Residue replacements in a minibinder against a tRNA_anti-like protein

The target was the tRNA_anti-like protein from Saprospiraceae bacterium.

Target sequence: MKKILTFGLLIALLAGIYGYFQWNKPHKDTSKISADVVLDANDLLHAFESDESKANTQYLDKVIKVNGIIKQVENNESGKITLILATDGEMSSITCNFEPPAAKGLTQLRQGQQISIKGLCSGALMDDLMGNTVVLDRCSLAQK

Starting binder sequence: SVRELIEILERLERELARRPRFRWIARKLERLIRVFKEAGLASEEAYEKLMKVLERVVRFVFRR

This is the structural model for those sequences.
């Protein structure tokens, strides 16, 4: 019984993931959208660590500008780029997803560079084992 | 069982790794799974911790 329920859950999960991804279309980046809030990567992470509910009220589904230091640059298929910004904790970070055309030229970026990123805050994954990560989607480079 | 839960997490990791948006989760999951498998952790405590991870990842991925 438990094994059948486990397999059933797995199948439903995989089907849901597949269907969800098939339905989502790329959206325009945030380059032409004004950011209402500007803060450092550490301040954003600490806001979620301090009070996730309040941080969601302030930032979730909002376009924000985050200043930080690049921890990692990941080149992905179809010209997509993931930038990971360093935060105070070793297991914590800000993950920034870029799609073309906003991802153009970002392969030149390196770990340790200071950068400003504008993106849609899509939430955070907060867990003791996985670490704490705040996610920005539809990102673009910002100045200042 | 912990073994069955690890099998679910491994499948989830592979599916998330196919999407750049969620690939960072897949990397964290892969490391976590490796630690638990290599340590041979099968306690009730290990099960509870892995179940929380599964729940949190699923909620994050399917959030609207």
């Amino acid at each position: 019984m438990k094994k059948i329920l486990t397999f059933g859950l797995l199948i439903a999960l995989l089907a849901g993931i597949y269907g969800y991804f098939q339905w989502n279309k790329p959206h325009k980046d945030t380059s032409k959208i004004s950011a209402d809030v500007v803060l450092d990567a550490n301040d954003l992470l600490h806001a979620f660590e301090s009070d996730e509910s309040k941080a969601n009220t302030q930032y979730l589904d909002k376009v924000i500008k985050v200043n930080g230091i690049i921890k990692q640059v990941e080149n992905n298929e179809s010209g997509k780029i993931t930038l990971i910004l360093a935060t105070d904790g070793e297991m914590s970070s800000i993950t920034c997803n870029f799609e073309p055309p906003a991802a153009k030229g970002l392969t030149q970026l390196r770990q340790g560079q200071q950068i400003s990123i504008k993106g849609l805050c899509s939430g955070a994954l907060m867990d003791d084992l996985m670490g704490n990560t705040v996610v920005l989607d539809r990102c673009s480079l910002a100045q200042k | 069982s912990v073994r069955e839960l690890i099998e679910i997490l491994e499948r989830l990791e592979r599916e998330l790794a196919r999407r750049p948006r969620f690939r960072w989760i897949a990397r964290k999951l892969e490391r976590l799974i490796r630690v638990f498998k290599e340590a041979g952790l099968a306690s009730e405590e290990a099960y509870e911790k892995l179940m929380k991870v599964l729940e949190r990842v699923v909620r994050f991925v399917f959030r609207r």

All structures and binding outcomes described here were computed predictions, and none was measured experimentally.

The first trial introduced Arg23Gln into helix 2 of the starting binder, the initial working design. The predicted interaction with the target suffered. Arginine had formed a hydrogen bond to target Asn76 and a salt bridge with Glu77, whereas the shorter, neutral glutamine only grazed Asn76. Binder Pro20 also lost its packing against target Glu77. Charge and reach probably both mattered here, and Arg23 was kept.

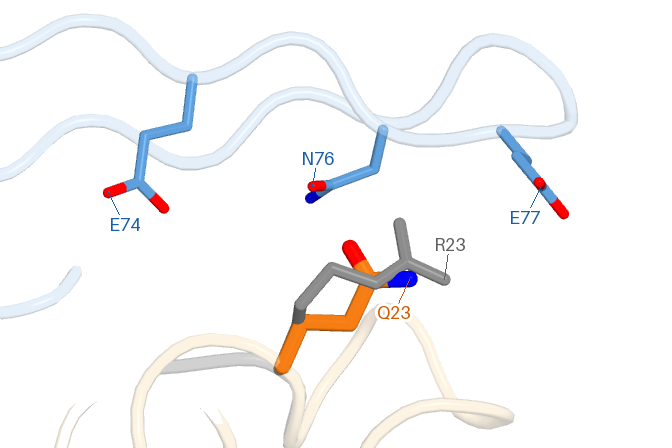
Arg23Gln, with the old side chain in gray, the new one in orange and target Glu74, Asn76 and Glu77 in blue. In every panel, a dashed line is a polar contact in that particular model; the text goes by what most predictions agree on, which may be fewer bonds.

With Glu15Val in helix 1 and Arg27His in helix 2, interaction with the target was predicted to be essentially unaffected. Valine settled against target Leu14 and Ile17, which glutamate had only brushed, while histidine replaced the salt bridge to target Glu74 with a hydrogen bond. The two replacements may each have been neutral or may have offset one another. Neither was adopted.

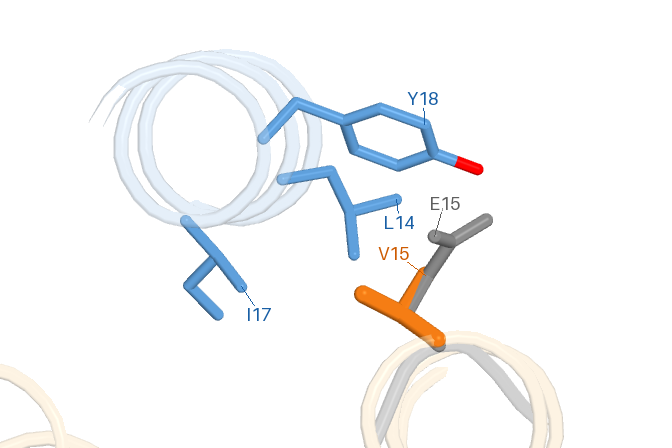
Glu15Val beside target Leu14, Ile17 and Tyr18.

The computed effect of Arg56Tyr, in helix 3, on binding was strongly negative. Arginine had lain against target Asp127 and formed a salt bridge with it. The variant could not be placed reliably on the target, so its contacts offered no explanation, although a large aromatic ring may have fitted poorly beside this acidic loop. The working design stayed as it was.

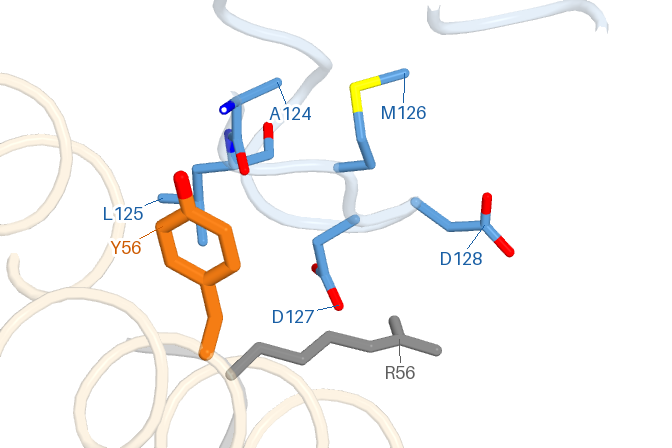
Arg56Tyr overlaid on the earlier design's pose, with target residues Ala124 to Asp128.

The Arg21Ser replacement in helix 2 reduced predicted affinity for the target. The salt bridge to target Asp137 disappeared, and the small serine scarcely reached target Asn97. Elsewhere, binder Leu32 gained packing against target Met130, while binder Pro20 lost contact with target Glu77. The added nonpolar contact apparently did not make up for the losses, and Arg21 was retained.

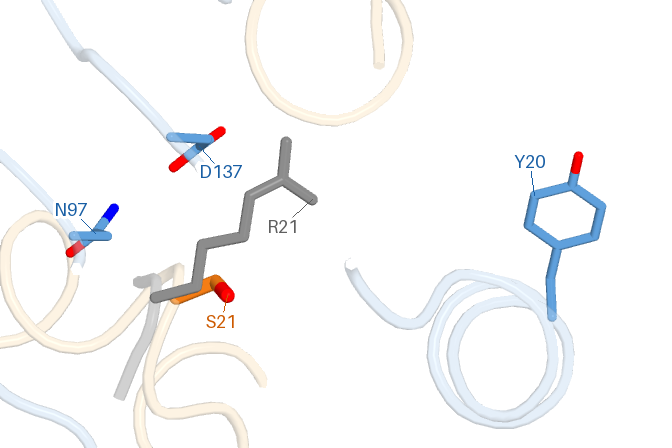
Arg21Ser with target Tyr20, Asn97 and Asp137.

For the Phe62Leu variant, altered in helix 3, modelled binding persisted about unchanged. Phenylalanine had covered Gly16 and Ile17 on a target helix, and leucine kept only the contact with Gly16. Binder Arg21 gained packing against target Tyr20, as did binder Arg64 against target Ser122. An aromatic ring thus seemed dispensable here, but the replacement was not carried forward.

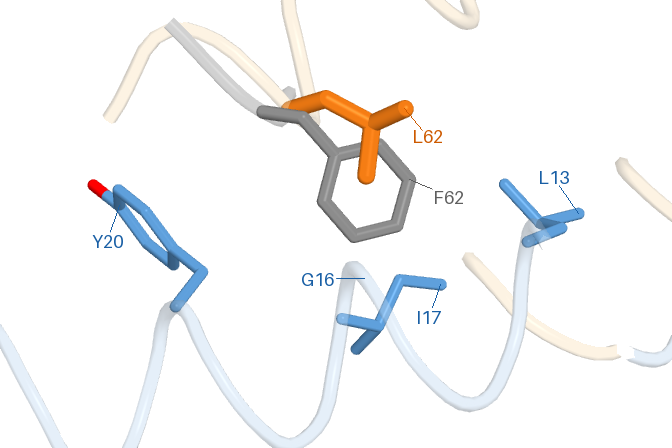
Phe62Leu with target Leu13, Gly16, Ile17 and Tyr20.

With Lys28Val in helix 2, predicted affinity was greatly diminished relative to the working design. Lysine had hydrogen bonded to the backbone of target Met91 and Met130 while packing against Met130. No dependable bound arrangement emerged for the variant. Valine, short and branched, lacked both the reach and the amino group for those bonds, which plausibly explained the decline. Lys28 was kept.

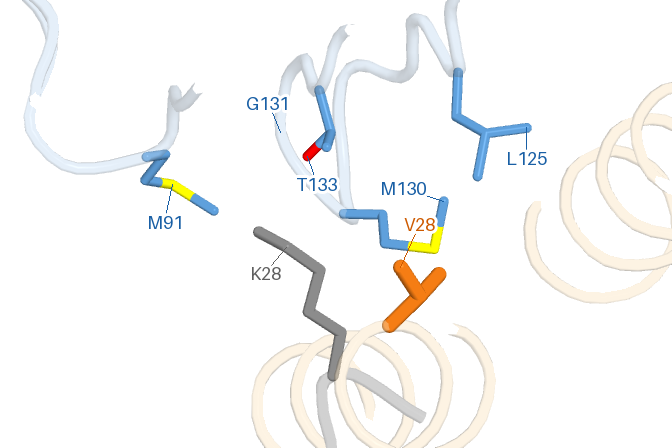
Lys28Val with target Met91, Leu125, Met130, Gly131 and Thr133.

The predicted interaction between the target and the Arg56His variant was largely unaffected. Histidine gave up the salt bridge to target Asp127 but still packed against that residue, and it hydrogen bonded to both Asp127 and the backbone of target Met126. Binder Pro20 lost its contact with target Glu77, and binder Arg23 its hydrogen bond to target Asn76. Hydrogen bonds therefore appeared able to stand in for the charge pair at this position. The working design was left unchanged.

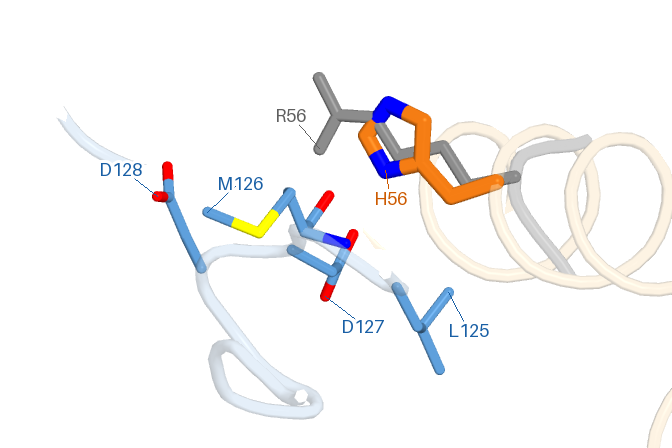
Arg56His beside target Leu125, Met126, Asp127 and Asp128.

With Arg64Gln, at the binder's C-terminus, interaction with the target was predicted to be favoured. Arginine had made no persistent contact, whereas glutamine hydrogen bonded to the backbone and side chain of target Ser122. Its amide, able both to donate and to accept hydrogen bonds, probably helped secure an otherwise unengaged chain end. This variant became the working design.

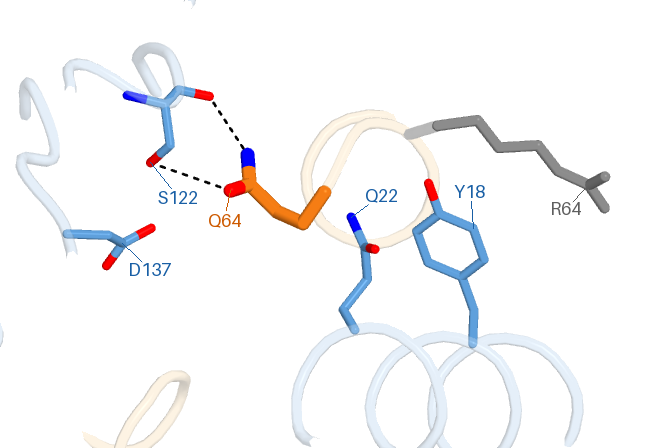
Arg64Gln, with the earlier binder overlaid on the variant's pose, beside target Tyr18, Gln22, Ser122 and Asp137.

The joint effect of Leu32Val in helix 2 and Val53Ser in helix 3 on computed binding was positive. Val32 packed against target Leu129 and Met130, as leucine had in the working design. Position 53 exchanged its packing on those same residues for a hydrogen bond to target Asp127, and binder Val57 gained contact with target Met130. The smaller side chains may have let this target loop sit more snugly, though neither replacement could be credited alone. Both were carried forward.

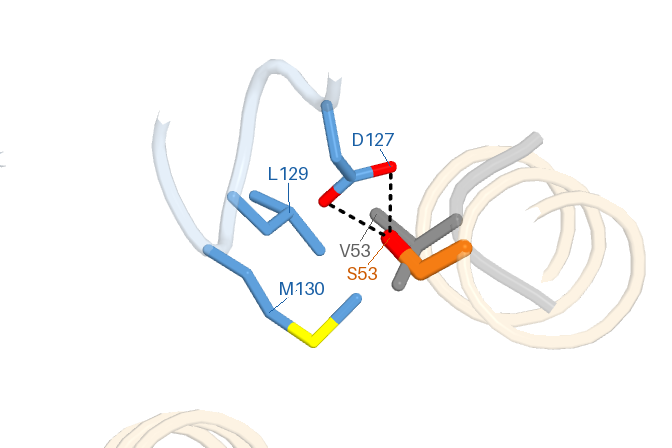
Val53Ser with target Asp127, Leu129 and Met130.

The Arg56Asn replacement enhanced predicted affinity for the target. In place of arginine's packing and salt bridge with target Asp127, asparagine hydrogen bonded to Asp127 and to the backbone of target Met126. Histidine had made the same bonds without a net gain, so the advantage may have come from the more compact amide or from the replacements adopted since that trial. Asn56 entered the working design.

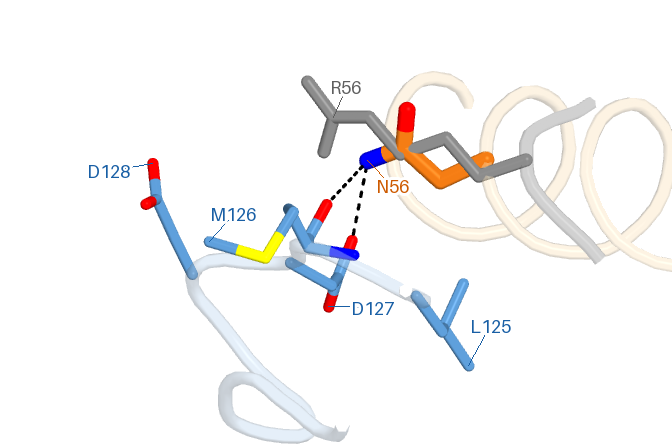
Arg56Asn beside target Leu125, Met126, Asp127 and Asp128.

For the Phe36Leu variant, altered in helix 2, modelled binding deteriorated. Phenylalanine had rested against target Leu129, but leucine held no stable contact with the target. Since both side chains were hydrophobic, the result suggested that the size and reach of the ring were what counted. Phe36 was retained.

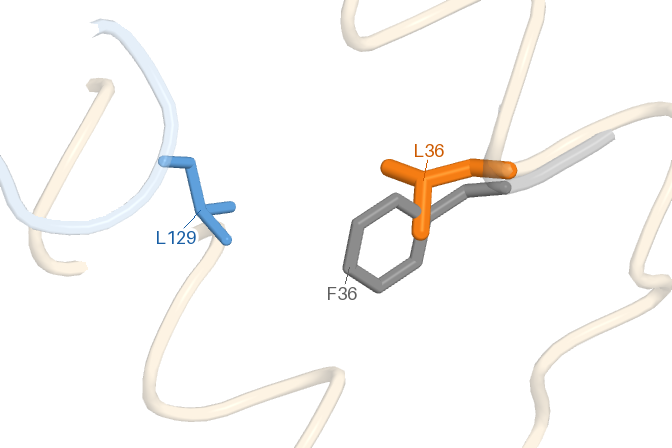
Phe36Leu with target Leu129.

With Ser53Lys, predicted affinity fell far below that of the working design. Lysine replaced serine's hydrogen bond to target Asp127 with salt bridges to Asp127 and Asp128, and it packed against target Leu129 and Met130. In helix 2 of the binder, however, Ile25 lost contact with target Leu125, Lys28 lost its bond to the backbone of target Met91, and Leu29 left target Met130. The long side chain probably made its new contacts at the expense of the surrounding fit. Ser53 was kept.

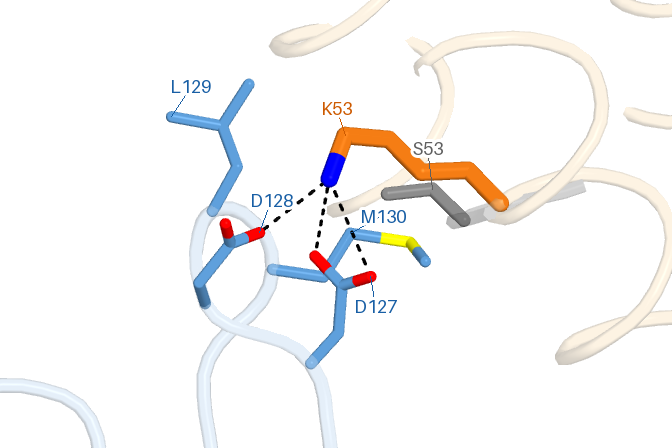
Ser53Lys with target Asp127, Asp128, Leu129 and Met130.

The predicted interaction between the target and the Lys28Tyr variant suffered severely. As with valine, the binder had no trustworthy placement from which to read new contacts. Tyrosine offered length and a hydroxyl group, but its rigid ring presumably could not reproduce the way a slender, flexible lysine reached the backbone of target Met91 and Met130. The replacement was discarded.

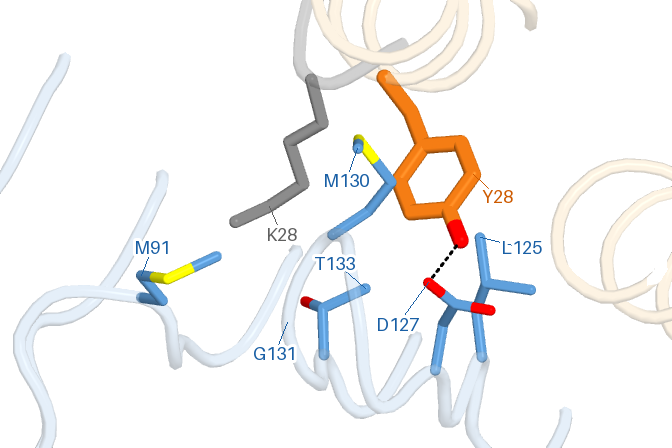
Lys28Tyr with target Met91, Leu125, Asp127, Met130, Gly131 and Thr133.

With Lys49Arg and Ser53Val, both in helix 3, interaction with the target was predicted to be disfavoured. Arginine packed against target Leu129, which lysine had only skimmed. Valine regained its original packing on target Leu129 and Met130, but the hydrogen bond to target Asp127 was lost, as was the contact of binder Val57 with Met130. This was consistent with a preference for serine at position 53, although the trial did not separate the two replacements. Neither was kept.

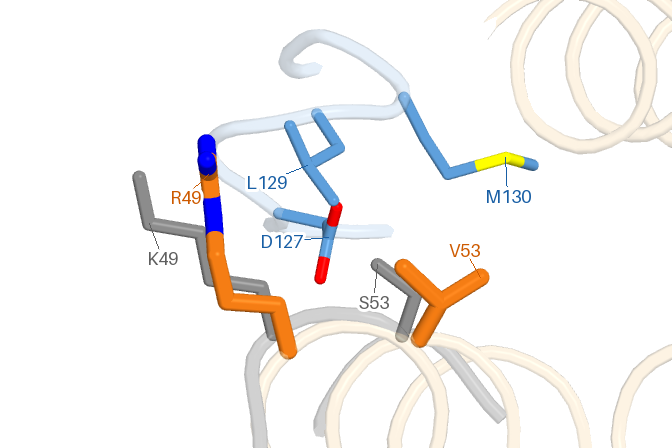
Ser53Val and Lys49Arg with target Asp127, Leu129 and Met130.

The combined effect of Ser1Arg, at the N-terminus, and Arg19Asp, in the loop before helix 2, on computed binding was negative. Neither residue at position 1 engaged the target steadily. Arg19 had lain against target Phe21, whereas aspartate found no lasting partner, and binder Arg21 lost its salt bridge to target Asp137. The contacts pointed to position 19 as the likelier cause, but it was not tested alone. Both replacements were dropped.

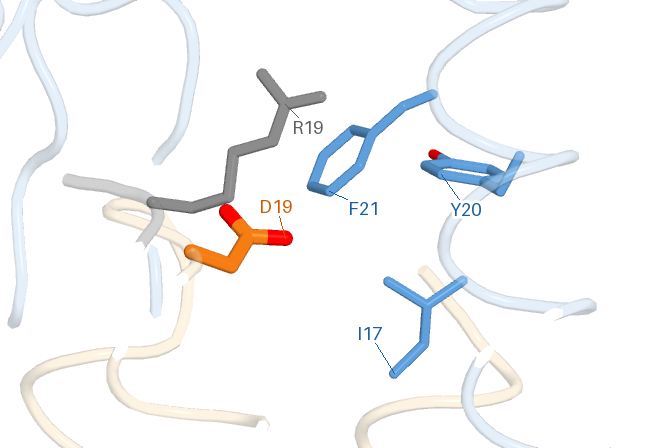
Arg19Asp with target Ile17, Tyr20 and Phe21.

The Phe60Asp replacement in helix 3 sharply reduced predicted affinity for the target. Phenylalanine had covered a nonpolar patch formed by target Ala124, Leu125 and Val135, and the variant's position on the target was left uncertain. A short, charged side chain would be expected to lose that packing and to be costly to bury there. Phe60 remained in the working design.

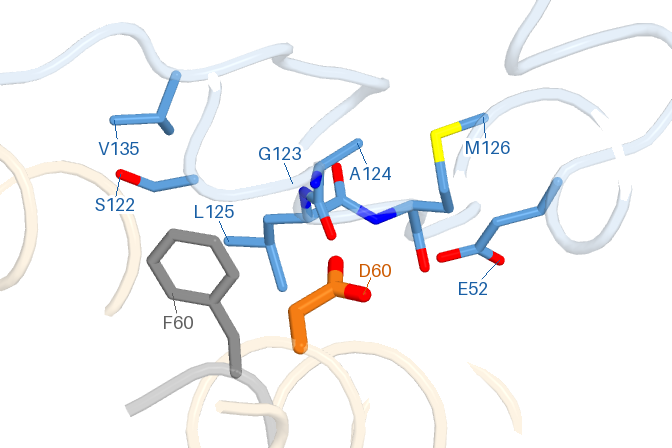
Phe60Asp overlaid on the earlier design's pose, with target residues including Ala124, Leu125 and Val135.

For the Arg63Lys variant, altered at the end of helix 3, modelled binding stayed about the same. Arginine had packed against target Leu60, while lysine made no consistent contact. That packing therefore seemed to contribute little. With nothing gained, Arg63 was left in place.

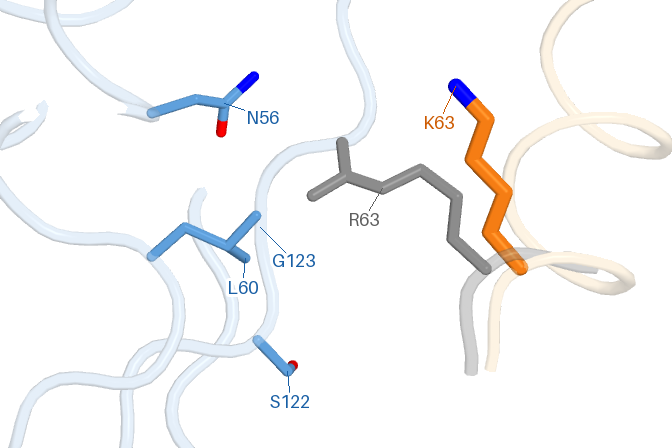
Arg63Lys with target Asn56, Leu60, Ser122 and Gly123.

With Arg27Glu, predicted affinity was diminished relative to the working design. The salt bridge to target Glu74 gave way to a close approach of negative charges, and the binder shifted on the target. Binder Pro20 lost its packing on target Lys80, while binder Arg23 and Lys28 lost their hydrogen bonds to target Asn76 and the Met91 backbone, respectively. Because histidine had been tolerated here alongside Glu15Val, repulsion seemed a likelier cause than the missing salt bridge alone. Arg27 was retained.

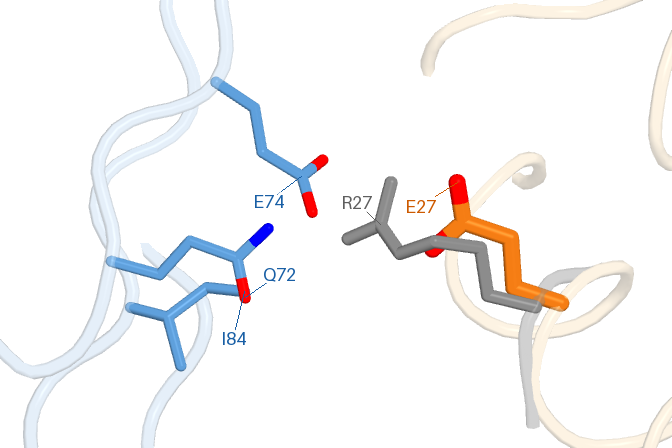
Arg27Glu with target Gln72, Glu74 and Ile84.

The predicted interaction between the target and the Phe62Tyr variant was essentially unaffected. Both rings lay against target Gly16, and the added hydroxyl group gained no target partner. Together with the earlier leucine result, this suggested that several sizeable side chains could cover this part of the target helix. The replacement was not adopted.

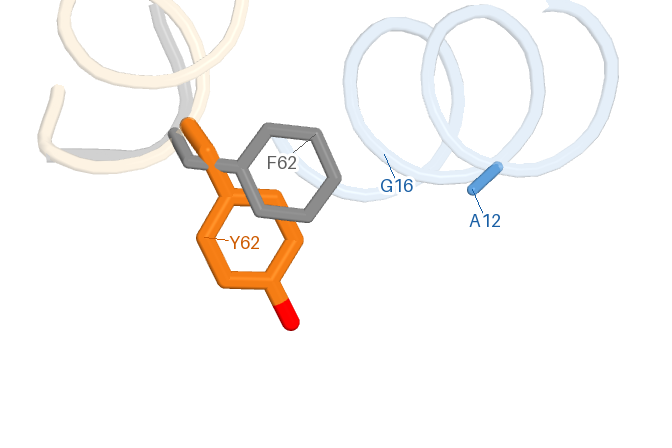
Phe62Tyr with target Ala12 and Gly16.

The best design overall carried Leu32Val, Val53Ser, Arg56Asn and Arg64Gln. Its predicted binding was far better than that of the starting binder, and its interface was modelled with confidence.

Final binder sequence: SVRELIEILERLERELARRPRFRWIARKLERVIRVFKEAGLASEEAYEKLMKSLENVVRFVFRQ

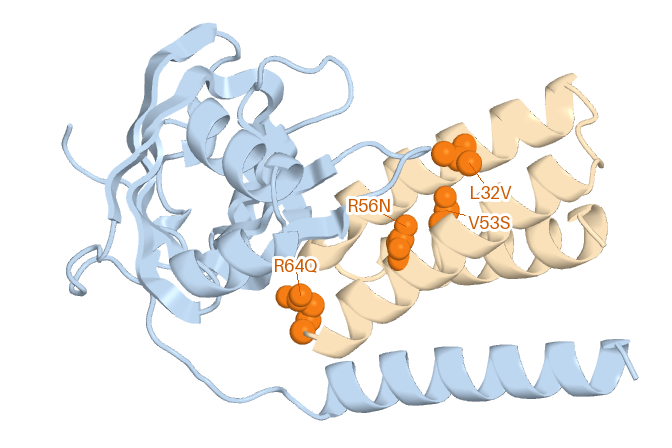
The whole final complex, with the target in pale blue, the binder in pale orange and the side chains that differ from the start as orange spheres.

Taken together, the predictions favoured a binder that combined nonpolar packing with well-placed hydrogen bonds along the target stretch from Ser122 to Met130. They preferred phenylalanine at binder position 60, over target Ala124, Leu125 and Val135, and at position 36, against target Leu129. At position 28 they preferred lysine, which reached the backbone of target Met91 and Met130. Binder Trp24 also packed on target Thr95, Leu125, Thr133 and Val135, but it was never varied. Beside target Asp127, compact, neutral polar residues fared best, namely Asn56 and Ser53, the latter introduced together with Val32. Glutamine was favoured at position 64, where it bonded to the backbone of target Ser122.

Around this core, the predictions favoured keeping arginine at binder positions 21, 23 and 27, opposite target Asp137, Glu77 and Glu74, respectively, and probably at position 19 against target Phe21. Positions 62 and 63 tolerated the conservative replacements tried. The changes to avoid were shorter neutral residues at positions 21 and 23, acidic residues at 27, 60 and probably 19, valine or tyrosine at 28, leucine at 36, and tyrosine at 56. Lysine at position 53 was also strongly disfavoured despite its new salt bridges, suggesting that fit mattered more than complementary charge beside the target's acidic loop.